# Fitting a nanobody to the loops of a bacterial UPF0225 protein

A protein surface built largely from loops poses a mixed chemical problem: acidic side chains and exposed backbone need polar partners, while neighbouring prolines, aliphatic groups and tryptophans offer nonpolar surface to cover. Such is the site considered here on the bacterial UPF0225 protein ASD62_00080.

Target sequence: MAGTFGVGASGVTAAGDCPCGTGEPYAACCGPLHAGESVATTAEQLMRSRYAAYVRGDAPYLVRTWHPRHRPDPLEVAPDPGWLRLEVLDVVGGGEDDGTGEVEFVATHVDGPLHERSRFVRRAGRWVYLDGVVRD

Starting nanobody (VHH) sequence: DVQLVESGGGLVQAGGSLRLSCAASGFTFSSSTMYWGRQAPGKGREWVSGIHRDGTPIAYASSVKGRFTISRDNAKNTLYLQMNNLKPEDTALYYCAKRKGRGNAQFYWGQGTQVTVSS

All structures and outcomes here are computed predictions, untested by experiment. Residues are numbered sequentially along each chain, without an antibody numbering scheme.

At the start, all three binder CDR loops meet the target, as do the framework residues W47 and W109. Every edit is to the binder, and each candidate is made from and compared with the running best, initially the starting design.

## CDR2 and CDR3 against the target's loops

Q: Would you kindly tell me whether the I58M candidate binds more tightly or more loosely than the running best?

A: More loosely, by prediction, so the edit is dropped. In CDR2, I58 rests against target P81, whereas methionine leaves the binder without a reliable placement. A compact, branched side chain may suit that proline better than a long, flexible one.

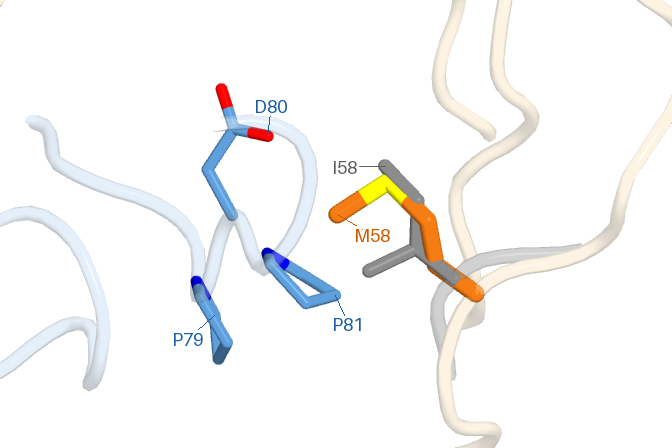
I58M beside target P79, D80 and P81, with the old side chain gray, the new one orange and target residues blue. Each close-up shows one of several predicted models, with close polar atoms joined by dashes; a bond that most other predictions lack is treated as absent in the text.

Q: Is the A105R candidate predicted to bind more strongly?

A: No, it appears to bind far more weakly and is set aside. A105 in CDR3 nestles against target W66 and L75, and its backbone hydrogen-bonds to that of target E76. With arginine, no dependable complex emerges, perhaps because this nonpolar niche cannot house a long, charged group.

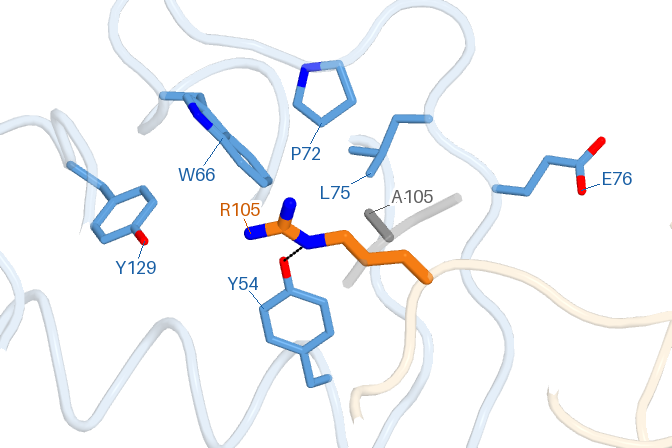
A105R among target Y54, W66, L75 and E76.

Q: Do H52W and Q106I together enhance binding?

A: No, they greatly reduce predicted binding, and neither is kept. H52 in CDR2 contacts target V110, while Q106 in CDR3 lies against target P72 and hydrogen-bonds to the D73 backbone. Tryptophan adds bulk and isoleucine lacks a polar side chain, but the new arrangement is uncertain and neither edit can be singled out.

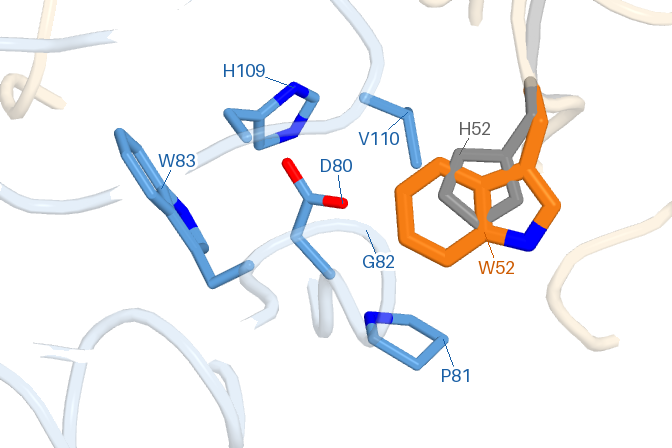
H52W laid onto the earlier pose, near target P81, G82 and V110.

Q: How would G103A with F107E change the interaction?

A: The pair is expected to weaken it sharply and is discarded. In CDR3, G103 grazes target Y54, W83 and L114, and F107 covers target E76 and V77. The candidate cannot be placed with confidence. Repulsion between the new glutamate and target E76 is plausible, though losing glycine's flexibility could also matter.

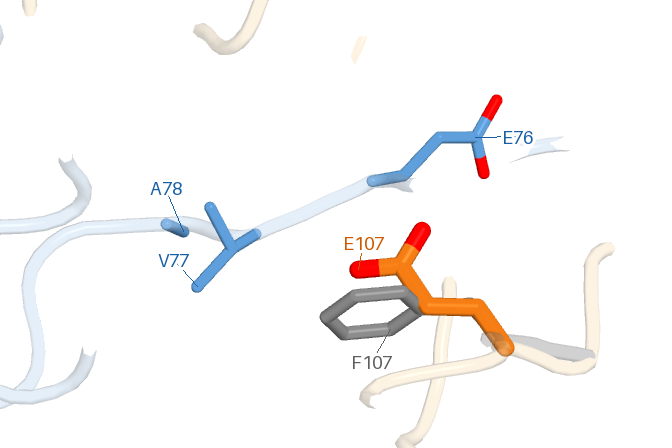
F107E laid onto the earlier pose, beside target E76, V77 and A78.

Q: May I ask whether R102S is bad news for binding?

A: Yes, the prediction is very bad news, so arginine stays. R102 in CDR3 lies against target W83, G112 and L114 and hydrogen-bonds to the backbone of D111 and G112. Serine yields no trustworthy pose and is probably too short to do both jobs.

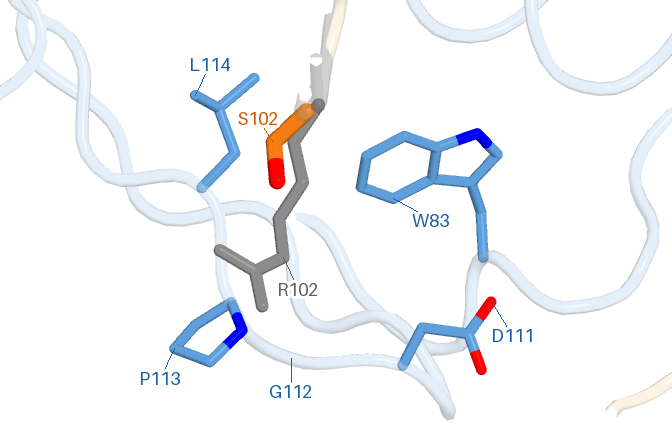
R102S near target W83 and the stretch from D111 to L114.

## CDR1 and the neighbouring loops

Q: Does the Y35W candidate bind more tightly or more loosely than the running best?

A: More tightly, according to the model, and it becomes the running best. Y35 in CDR1 contacts target A78; tryptophan keeps that contact and also reaches target F5. Its broader ring probably buries more nonpolar surface.

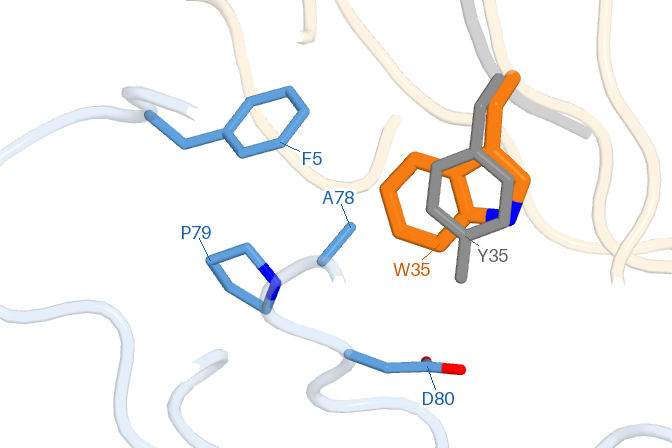
Y35W beside target F5, A78, P79 and D80.

Q: Is the candidate with M34I and H52S predicted to bind more strongly?

A: Yes, it appears to, and both edits are carried forward. Binder position 34 has no steady target contact before or after. H52, by now touching target P81 and V110 and bonding to the G82 backbone, gives way to a serine that only brushes V110. Binder R53 gains a hydrogen bond to the target D111 backbone, but the contacts do not clearly explain the improvement.

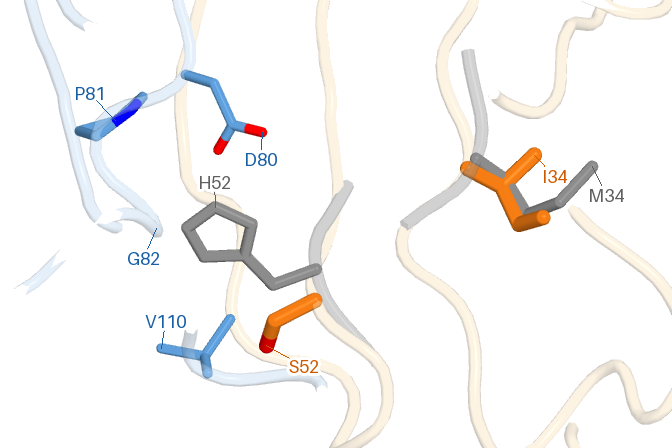
H52S and M34I, with target D80, P81, G82 and V110.

Q: Do W35N, A105R and Q106L enhance binding?

A: No, computed binding falls steeply, no reliable pose remains, and all are dropped. Asparagine removes the ring lying on target A78 and D80, and leucine replaces a glutamine bonded to the backbone of target D73 and P74. A105R is already damaging alone, so the cost of the other edits is unknown.

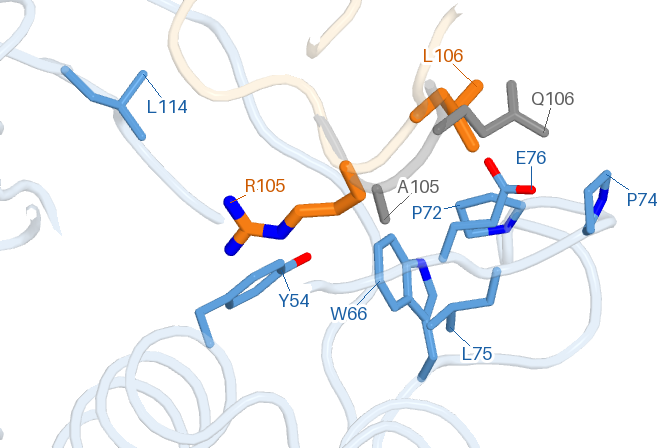
A105R and Q106L laid onto the earlier pose, near target W66, P72, P74 and L75.

Q: How would W35Y with I58T change the interaction?

A: It would weaken it greatly, the model suggests, so the running best stands. Both side chains shrink, one over target A78 and D80 and the other against target P81. Reduced packing is a possible cause, but the new complex is too uncertain to show it.

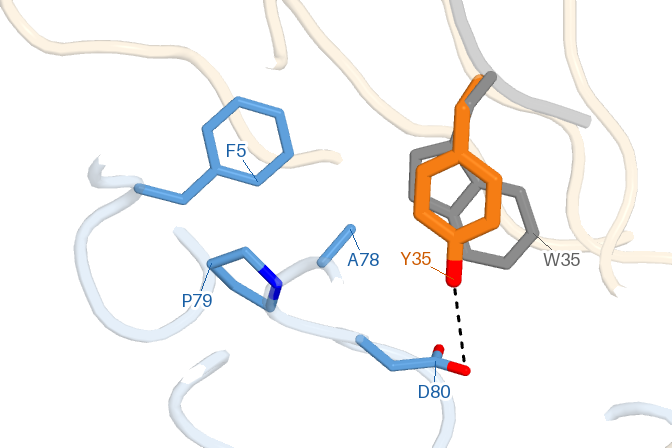
W35Y beside target F5, A78 and D80.

Q: If you don't mind my asking, is combining W35Y, I58T and A105V bad news for binding?

A: Yes, predicted binding is weaker, and the set is not kept. Y35 contacts target F5 and A78 and hydrogen-bonds to D80, while T58 only skims target G8, A9 and P81. V105 retains alanine's contacts and adds target Y54 and P72. Elsewhere, binder P57 meets target P81 and binder Y60 bonds to target G6, but binder F107 loses its backbone bond to target E76.

Only A105V separates this candidate from the previous one, and the loss is smaller, so valine seems helpful in this background.

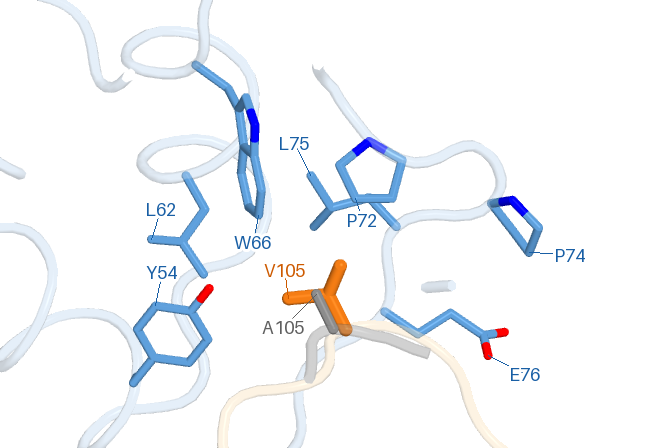
A105V among target Y54, W66, P72 and L75.

Q: Could you tell me whether W35H, P57T and A59V make binding tighter or looser?

A: Much looser in the prediction, and none is retained. The binder shifts: H35 touches target F5 instead of A78 and D80, T57 meets target P81, and V59 contacts target V12 where alanine meets F5. Binder R53 gains contact with target V110, but binder W47 and R53 lose hydrogen bonds to the target backbone, and binder I58 leaves target P81. The new contacts apparently fail to compensate.

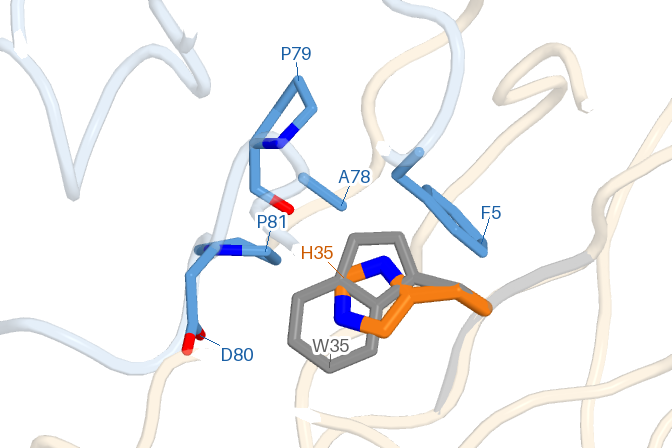
W35H near target F5, A78 and D80, with the old binder laid onto the new pose.

## Around target P81, W83 and D111

Q: Is the candidate with I58L and R102Y predicted to bind more strongly?

A: No, it appears far weaker and is left behind. L58 still meets target P81, and Y102 still covers target W83 and L114, but arginine's hydrogen bonds to the backbone of target D111, G112 and P113 vanish. The pose moves, and binder W35 and R53 lose contacts too. Aromatic packing seems a poor substitute for those bonds, although I58L may contribute.

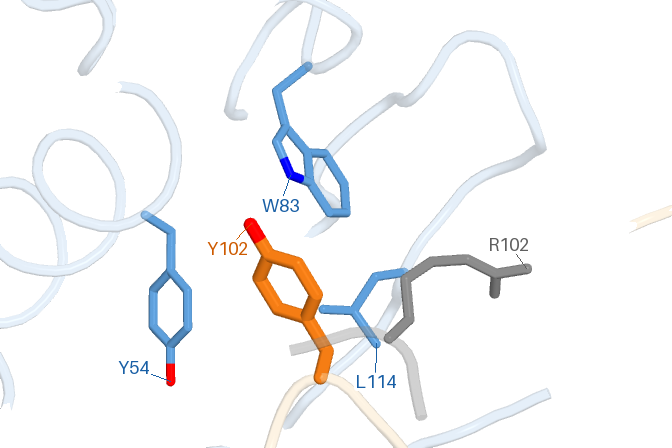
R102Y near target Y54, W83 and L114, with the old binder laid onto the new pose.

Q: Do S31D, S52H and I58T together enhance binding?

A: Yes, they enhance modelled binding and form the new running best. The restored H52 hydrogen-bonds to target D80 and fits against P81, G82 and V110. T58 keeps the contact with target P81, and D31, like serine, scarcely reaches target D111. Binder R53 loses its bond to the target D111 backbone. Histidine changes the contacts most, but the credit belongs to the set.

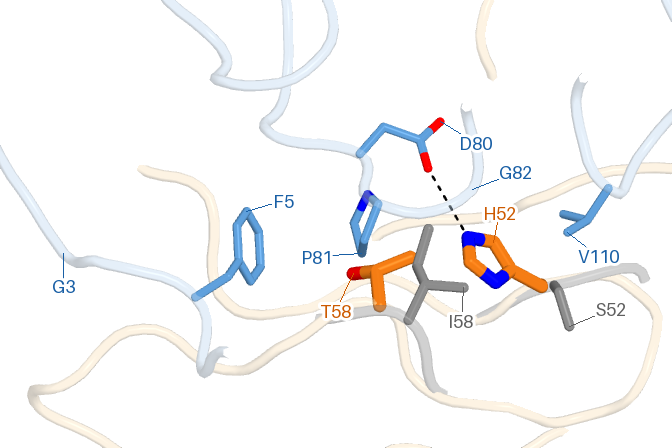
I58T and S52H beside target D80, P81, G82 and V110.

Q: How would R102G change the interaction?

A: It is predicted to weaken it severely, so R102 remains. Glycine gives up the packing against target W83 and G112 and the bonds to the backbone from D111 to P113, leaving a faint touch on L114. Binder A105 picks up target Y54, apparently too little to replace arginine's reach and hydrogen-bond donors.

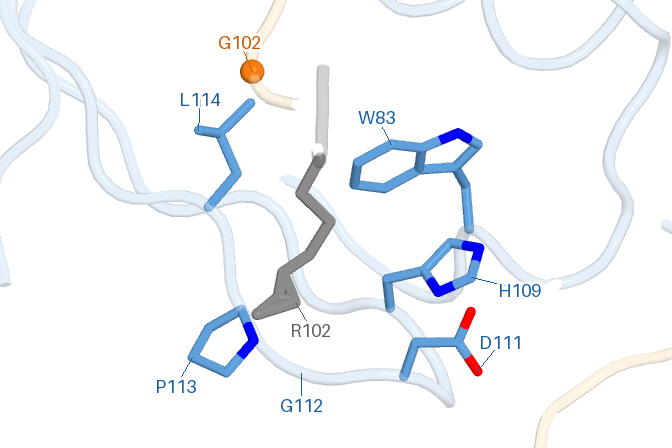
R102G near target W83, D111, G112, P113 and L114.

Q: May I ask whether G50E, G103E and F107M are bad news for binding?

A: Yes, expected binding drops a long way, and all are discarded. Binder G50 has no steady target contact, G103 sits at the edge of target Y54, W83 and L114, and F107 lies against target E76. No convincing pose survives. Glutamates in place of glycines may add unwelcome bulk and charge near an acidic site, but their effect cannot be separated from losing the ring.

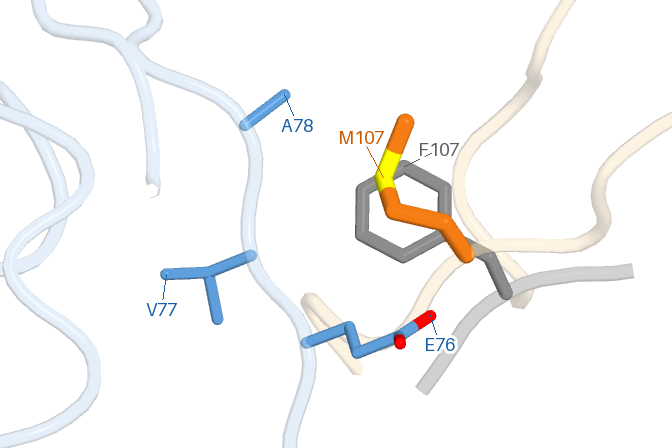
F107M beside target E76, V77 and A78.

Q: Would you say that T58M with A105R binds more tightly or more loosely than the running best?

A: Far more loosely, by computation, so neither edit stays. T58 contacts target P81 and A105 contacts target W66 and L75; with the longer replacements, the binder's placement is unresolved. This agrees with the earlier losses from methionine and arginine separately at these positions.

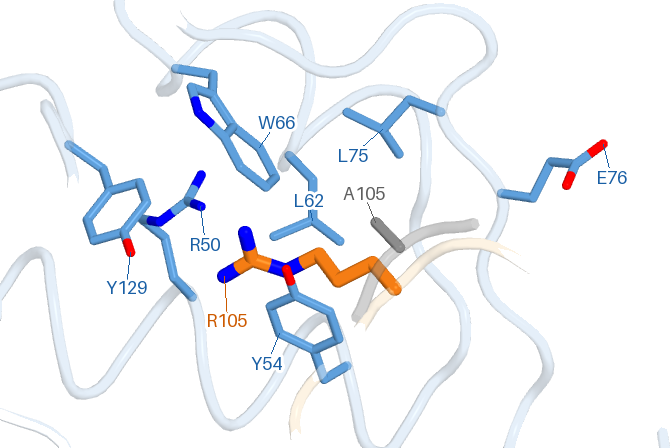
A105R laid onto the earlier pose, among target R50, Y54, W66 and L75.

Q: Is the R53S candidate predicted to bind more strongly?

A: Yes, it appears stronger and becomes the running best. R53 in CDR2 forms a salt bridge with target D111 in the starting design, but by now merely leans on it. Serine keeps the contact and hydrogen-bonds to D111 through both backbone and side chain. Binder D54 gains contact with target V110, while binder W47 loses packing against target V77. A short donor probably fits this aspartate better than a long, mobile cation.

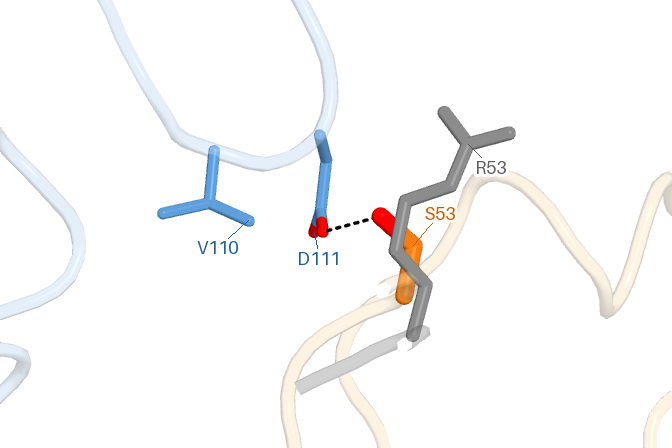
R53S beside target V110 and D111.

## The interface as a whole

The overall best is this R53S candidate, which carries S31D, M34I, Y35W, R53S and I58T relative to the start and is predicted to bind far better, with a confidently modelled interface.

Final sequence: DVQLVESGGGLVQAGGSLRLSCAASGFTFSDSTIWWGRQAPGKGREWVSGIHSDGTPTAYASSVKGRFTISRDNAKNTLYLQMNNLKPEDTALYYCAKRKGRGNAQFYWGQGTQVTVSS

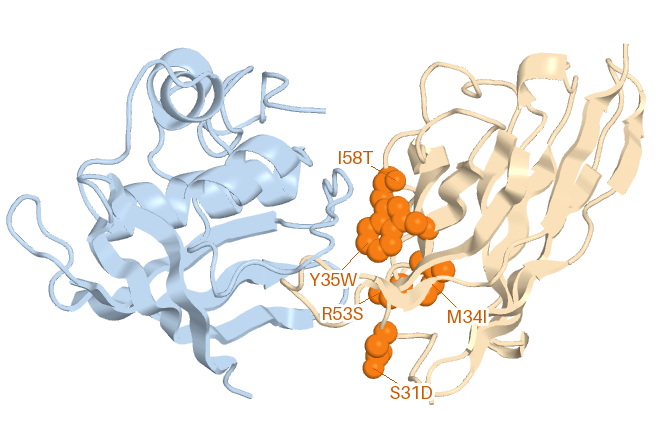
The whole final complex, with the target pale blue, the binder pale orange and side chains that differ from the start as orange spheres.

The predictions favor a binder that pairs with the target's exposed backbone while covering the nonpolar groups beside it. In CDR3, that means arginine at 102, which does both, and a small nonpolar residue at 105 against target W66 and L75. Binder Q106 and F107 hold the target stretch from P72 to E76, though they are only ever edited in combination.

In CDR1 and CDR2, the predictions favor tryptophan at 35 over target A78 and serine at 53, which joins binder T33 in bonding to target D111. Histidine at 52 and a compact, branched residue at 58 suit the surroundings of target P81, on less direct evidence. The other acidic groups also have partners: binder R99 for target D80, and binder R45 and W109 for target E76.

They disfavor shortening binder R102, placing arginine at 105 and placing methionine at 58. More tentatively, since those edits come in groups, they also argue against tryptophan at 52, smaller polar residues at 35, and glutamate at 50, 103 or 107.